Student: The target is a Phasin domain-containing protein.

Target sequence: MTKEKQVPSVLPELLKMAGTPLALNPLVKPQVEQFWDAQEKLLQEAEAFTRHWFARRHEATKSAMDAAKKATVSANDPTEAMQAMADWQRHSVERIAEDAGEWMDMVARCTGHVVRSEAQVSEEALEEAVRQTKSATKSKSATPV

Starting minibinder: LSELERAGLEATTEEGFERFKRVFFRELAEAARRGGEEGVRAMEELLVLFSHYYEKFIFLQALQ

In silico complex, binder last:
Amino acid sequence: MTKEKQVPSVLPELLKMAGTPLALNPLVKPQVEQFWDAQEKLLQEAEAFTRHWFARRHEATKSAMDAAKKATVSANDPTEAMQAMADWQRHSVERIAEDAGEWMDMVARCTGHVVRSEAQVSEEALEEAVRQTKSATKSKSATPV
Amino acid sequence: LSELERAGLEATTEEGFERFKRVFFRELAEAARRGGEEGVRAMEELLVLFSHYYEKFIFLQALQ
């Protein structure tokens, strides 16, 4: 029975990797790193959308107050007051269209971040598996005495 | 009519608008739990409805 004596250098390396914290395991580390990278990108996208969405709500509020002020000053000109309100409503429709458009753009970018992350994990895992196989083969053949 | 749409129609007072906001966040969380394409589409609709009724509410407040 010689197989166990001729192959023991591979087993300790595998056991060491199995005992390593999951995040630091070379066969798993690329998956963990890409997972956190994708999460950060998704968070950045959500943060940007949320910031822009609230900015549009603040713009709506400020411009409504400005339109009301113009209507007060133009009390003797109902056509100007009505036009100020109509202009505000047009911008309101435009803001809501921007909300929908940016949401759809954000969803597309988030999908792209996930797809790229999955592709990178597959590529890095393959490269690491090749390195582990190459190292194990080399170690096995290196014992003359 | 969806529950959020009904709440939006009644959101002409501060109390009505506060209830409208509560309905929105509840339904948004539910759409997020649903997930997938259906959840994403539901969240889009909720955001558009919120923006619409929010801007109607502040416009009405500004006219008072």

Tutor: Every structure and binding effect here is computed rather than measured.

Student: What happens in the first candidate, with L47M and S51F?

Tutor: Binder Leu47 rests against the target's Phe49, Trp53 and Trp103, while binder Ser51 hydrogen-bonds to target Trp53, Arg57 and Asp99. The pair is predicted to destabilize the complex severely. No reliable binding arrangement emerges. Phenylalanine cannot make serine's side-chain hydrogen bonds, a plausible cause, but neither mutation is isolated.

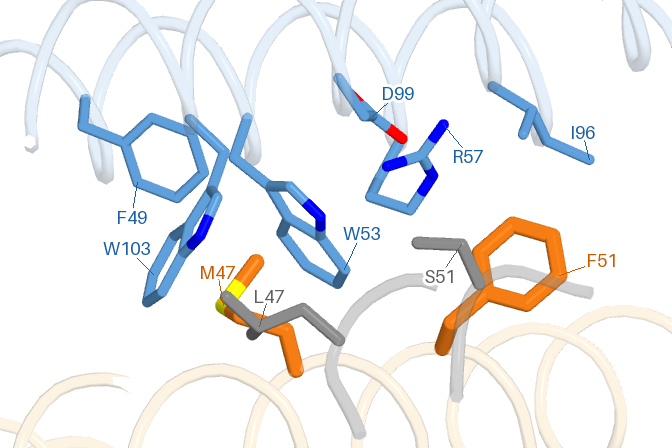
L47M and S51F near target Phe49, Trp53, Asp99 and Trp103, with old side chains gray, new ones orange and target residues blue. Throughout, dashed lines are the polar contacts of just the one model drawn; the description keeps to bonds found in a majority of the models.

Student: What about F59V?

Tutor: Binder Phe59, on the third helix, lies against target Met85 and Trp88. This candidate is expected to be a far weaker binder. It cannot be placed confidently on the target, perhaps because valine is too short to cover the nonpolar surface that the ring reaches.

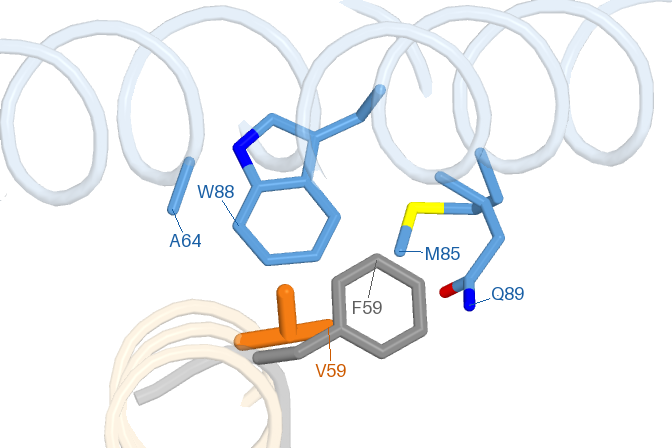
F59V beside target Ala64, Met85 and Trp88.

Student: And M43Q together with E44R?

Tutor: Both original residues, earlier in the same helix, touch target Trp103. The predicted effect is positive, and this candidate becomes the incumbent. Gln43 stays against Trp103, while Arg44 meets target Met104. Nearby contacts rearrange: binder Leu47 trades target Trp53 for Asp99, and binder Ser51 loses its hydrogen bond to target Arg57. Arginine's long hydrocarbon stem may suit the methionine, but the credit belongs to the pair.

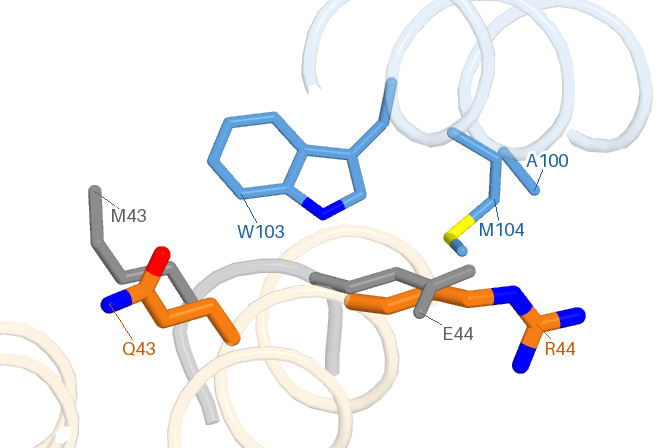
M43Q and E44R with target Ala100, Trp103 and Met104.

Student: Starting from that design, what does L47K do?

Tutor: Leu47 now contacts target Phe49, Asp99 and Trp103. Lysine is predicted to destabilize the complex greatly. There is no dependable pose to inspect, but burying a charge among aromatic rings probably costs more than the nearby aspartate could repay.

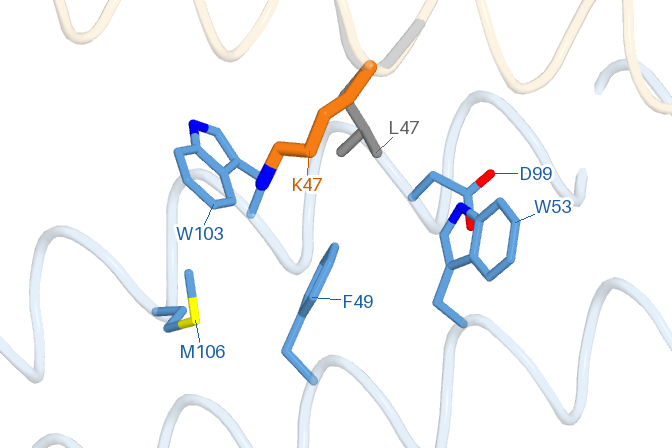
L47K laid onto the earlier design's pose, near target Phe49, Trp53, Asp99 and Trp103.

Student: How does L47H compare with the incumbent?

Tutor: It replaces the same leucine, lodged against target Phe49, Asp99 and Trp103. The predicted effect is strongly negative. Histidine keeps only the Trp103 contact, suggesting that a small, polar ring is a poor match for this largely hydrophobic patch.

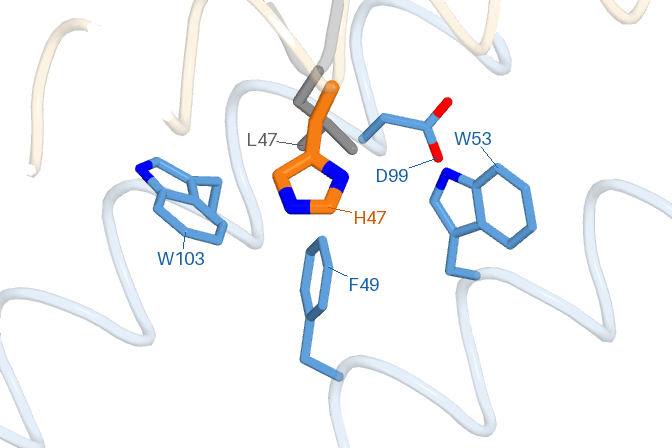
L47H among target Phe49, Trp53, Asp99 and Trp103.

Student: What comes of combining Y54D and A62L?

Tutor: Binder Tyr54 leans on target Trp53 and Arg57, and binder Ala62, near the end of the third helix, touches target Ala64. The combination is expected to be a much weaker binder. No trustworthy pose results. The short, charged aspartate may forfeit tyrosine's packing, and leucine may crowd its site, but this candidate cannot separate the two.

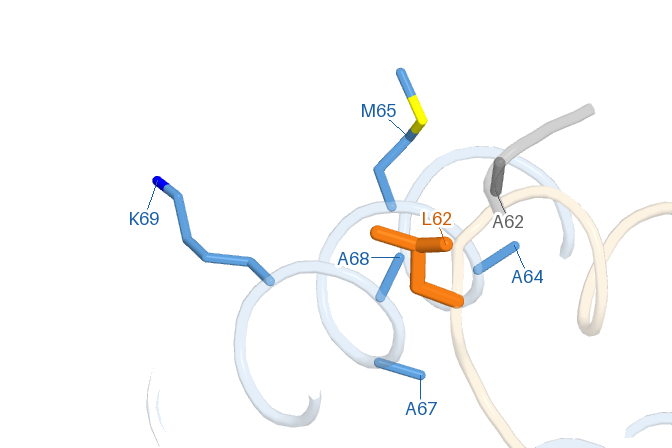
A62L laid onto the earlier design's pose, near target Ala64, Met65 and Ala68.

Student: And A62L by itself?

Tutor: Here only the alanine facing target Ala64 changes. The predicted effect is negative, though less so than for the pair. Leu62 still touches Ala64, but binder Ile58 loses target Thr61, as if the extra bulk props the helix away. The comparison suggests that Y54D adds harm in the double mutation.

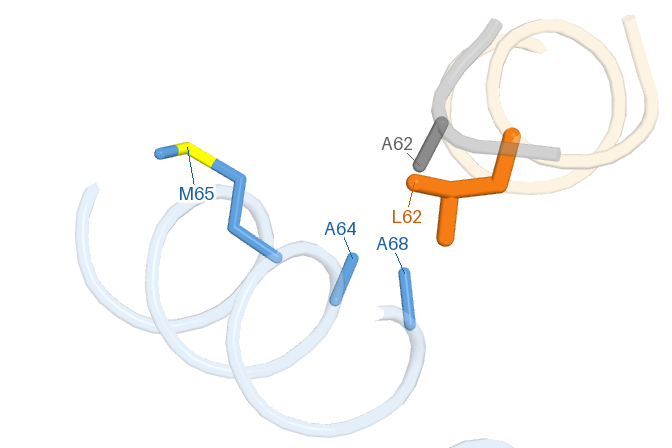
A62L facing target Ala64, Met65 and Ala68.

Student: What does A29P do?

Tutor: Ala29 sits in the binder's second helix and has no lasting contact with the target. Proline there is predicted to destabilize the complex substantially. It makes no steady contact either, yet the binder shifts position. Proline lacks the backbone hydrogen-bond donor that a helix needs, so it may distort the fold supporting the binding helix.

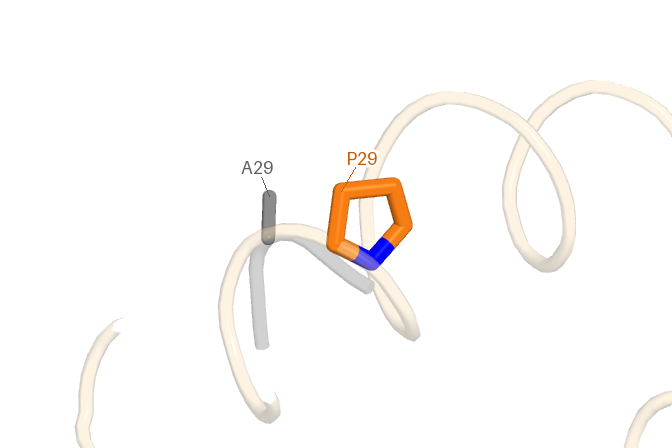
A29P, with the old binder laid onto the new pose and no target residue close enough to draw.

Student: How does Y54Q fare?

Tutor: The incumbent's Tyr54 lies along target Trp53 and Arg57. With glutamine, the design is expected to be a stronger binder, and the mutation is carried forward. Gln54 keeps both partners. Binder Ser51 gains target Ile96 and binder Ile58 gains target Arg57, while binder Glu55 leaves target Ala60. Glutamine, neutral and longer than aspartate but slimmer than tyrosine, may preserve the packing while letting its neighbors settle.

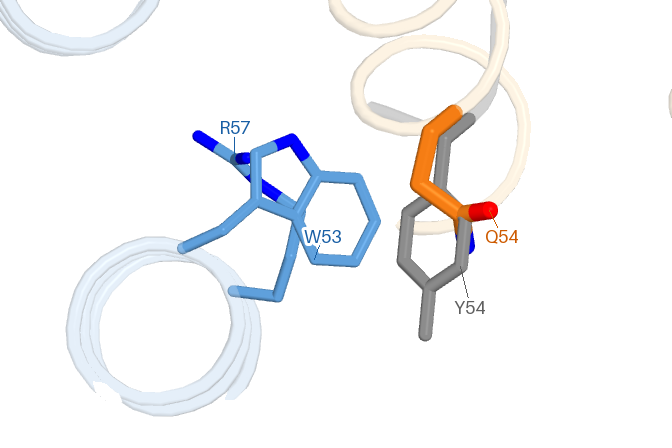
Y54Q alongside target Trp53 and Arg57.

Student: What about A62M?

Tutor: Binder Ala62 still faces target Ala64. The predicted effect of methionine is sharply negative. Met62 touches Ala64 and also reaches target Met85 and Trp88, but the binder moves. At the helix's other end, its Val40 and Arg44 leave target Met104 for Trp103, and Val40 also loses target Val107. As with leucine, a larger side chain here seems to disturb packing elsewhere.

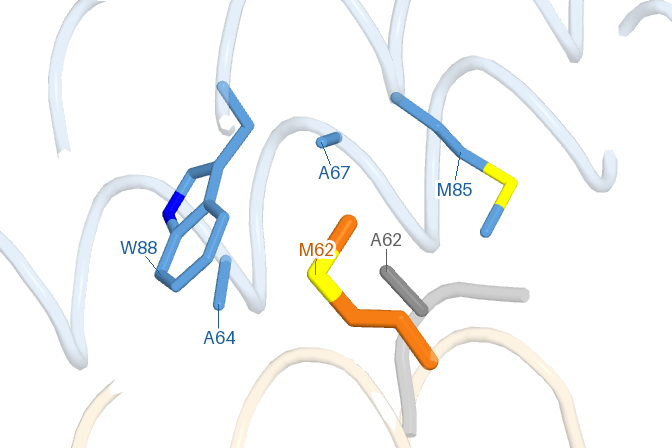
A62M near target Ala64, Met85 and Trp88, with the old binder laid onto the new pose.

Student: And next door, L63N?

Tutor: Leu63 has no consistent partner on the target. Asparagine is predicted to destabilize the complex markedly. Asn63 grazes target Ala68 and Met85. Farther away, binder Leu47 loses target Phe49, and binder Ser51 and Gln54 lose contacts with target Trp53, although Gln54 gains a hydrogen bond to target Arg57. Asparagine's low helix preference might contribute, but the local contacts do not explain so large an effect.

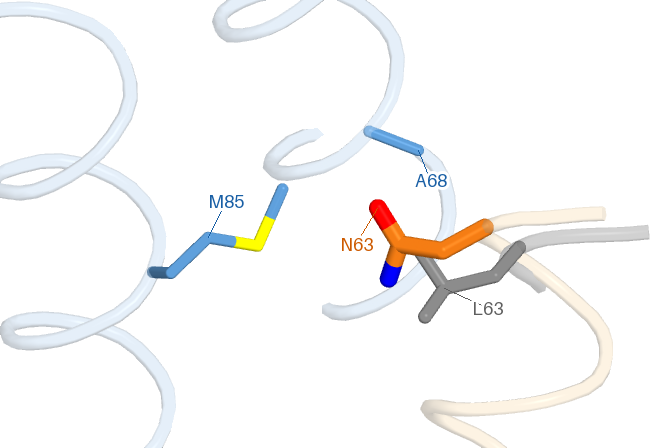
L63N with target Ala68 and Met85.

Student: What is the prediction for R34K?

Tutor: Arg34, in the binder's second helix, makes no sustained target contact. The predicted effect is essentially neutral, so the incumbent stays. Lysine finds no regular partner either, and exchanging one positive side chain for another probably changes little here.

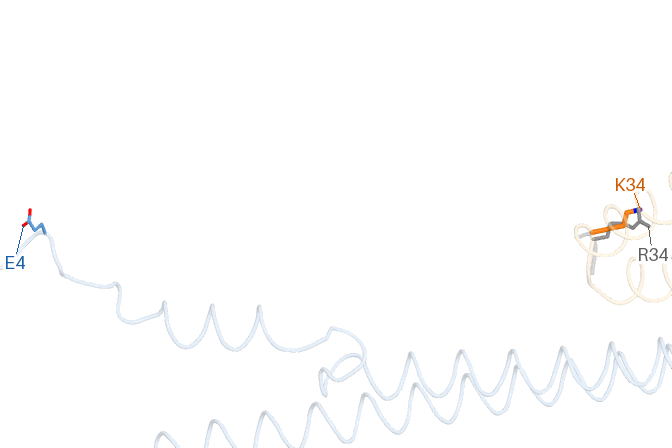
R34K with target Glu4.

Student: What happens with G35N and E55L?

Tutor: Gly35 lies in a binder loop without a steady target partner. Binder Glu55 forms salt bridges with target Arg57 and Arg95, hydrogen-bonds to Ser92, and nestles against Trp88, Ser92 and Ile96. This candidate is expected to be a far weaker binder. It has no convincing bound arrangement. Leucine can make neither the salt bridges nor the hydrogen bond, which is the likelier explanation, though replacing the loop glycine could also matter.

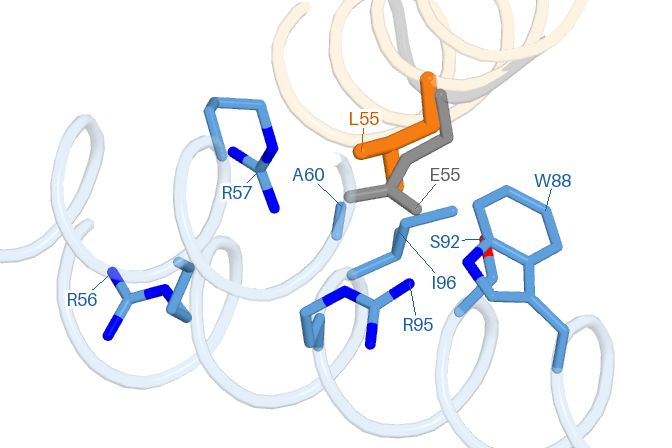
E55L laid onto the earlier design's pose, among target Arg57, Trp88, Ser92 and Arg95.

Student: How about Q43L?

Tutor: In the incumbent, Gln43 both touches target Trp103 and hydrogen-bonds to it. Leucine is predicted to destabilize the complex heavily. It keeps the packing without the bond, and the binder slides, its Val40 and Arg44 moving from target Met104 to Trp103. Glutamine's amide may therefore help hold this end of the helix in register.

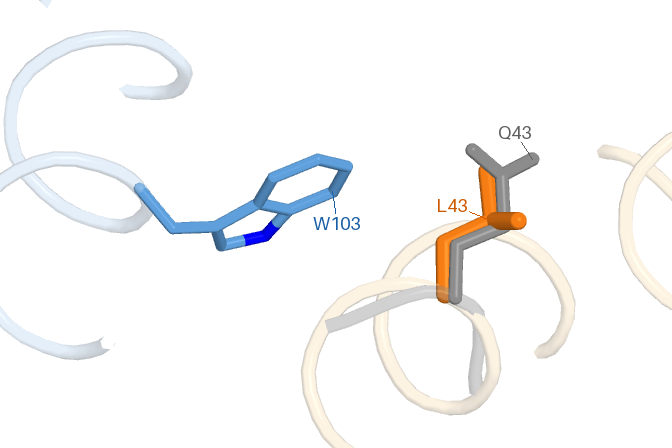
Q43L beside target Trp103, with the old binder laid onto the new pose.

Student: What does L47W do?

Tutor: Leu47 remains against target Phe49, Asp99 and Trp103. Tryptophan is predicted to stabilize the complex, making this the new incumbent. Trp47 spans target Phe49, Trp53, Ala100 and Trp103. Binder Ser51, Glu55 and Ala62 gain packing against target Asp99, Arg95 and Met65, respectively, while some contacts lapse, including binder Val40 with target Val107. The broad, mostly nonpolar ring probably fills this aromatic patch better than leucine, without lysine's charge or histidine's polarity.

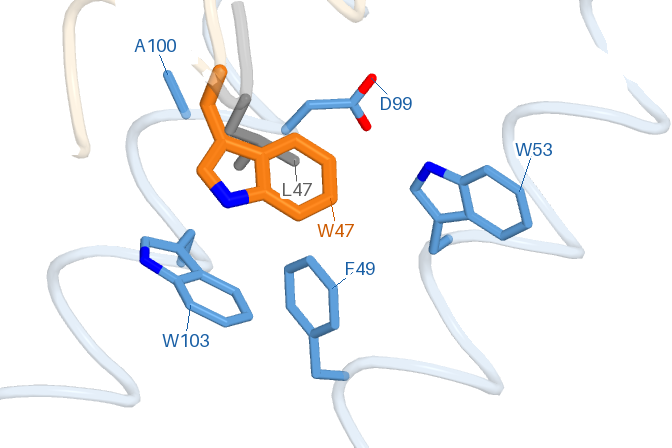
L47W amid target Phe49, Trp53, Ala100 and Trp103.

Student: And L63A?

Tutor: In this incumbent, Leu63 just brushes target Ala68. Predicted binding is about unchanged, and the mutation is not kept. Ala63 has no persistent contact, so leucine's bulk appears dispensable. Alanine and leucine both favor helices, which may be what separates them from asparagine.

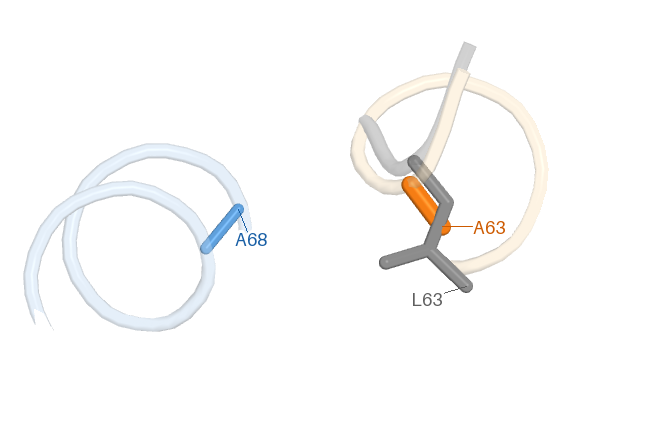
L63A near target Ala68.

Student: Which design comes out best overall?

Tutor: The one carrying M43Q, E44R, L47W and Y54Q, which is expected to be a far stronger binder than the starting design.

Final sequence: LSELERAGLEATTEEGFERFKRVFFRELAEAARRGGEEGVRAQRELWVLFSHYQEKFIFLQALQ

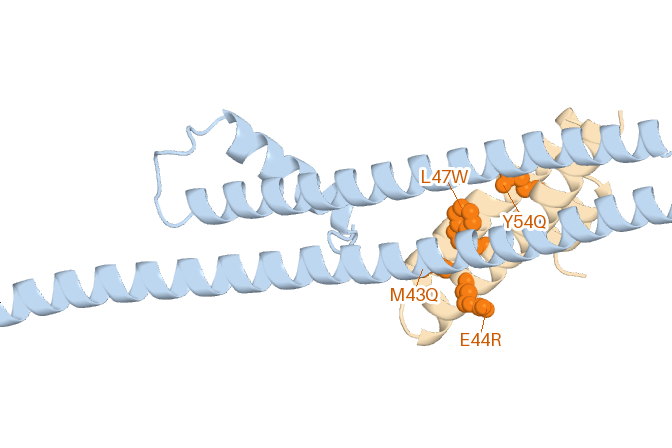
The whole final complex, with the target pale blue, the binder pale orange and side chains that differ from the start as orange spheres.

Student: So what does this target want from a binder?

Tutor: The predictions favor an interface carried by the binder's third helix, with hydrophobic anchors on either side of a polar center. One anchor is tryptophan at position 47, against target Phe49, Trp53 and Trp103. The other is binder Phe59 against target Met85 and Trp88, with binder Ile58 alongside on target Ala60 and Thr61.

In the center, they favor binder Ser51 bonding to target Asp99 and binder Glu55 pairing with target Arg57 and Arg95, although both positions are varied only in double mutations. Neutral glutamine suits position 54. Earlier in the helix, they prefer Gln43 bonding to target Trp103, accompanied by Arg44 on target Met104. At the far end, position 62 does best as a small alanine, while 63 accepts leucine or alanine.

They disfavor lysine or histidine at binder position 47, valine at 59, leucine at 43, bulky residues at 62, asparagine at 63, proline at 29 in the supporting helix, and probably aspartate at 54. Extra local contacts seem to help only when the rest of the helix stays seated.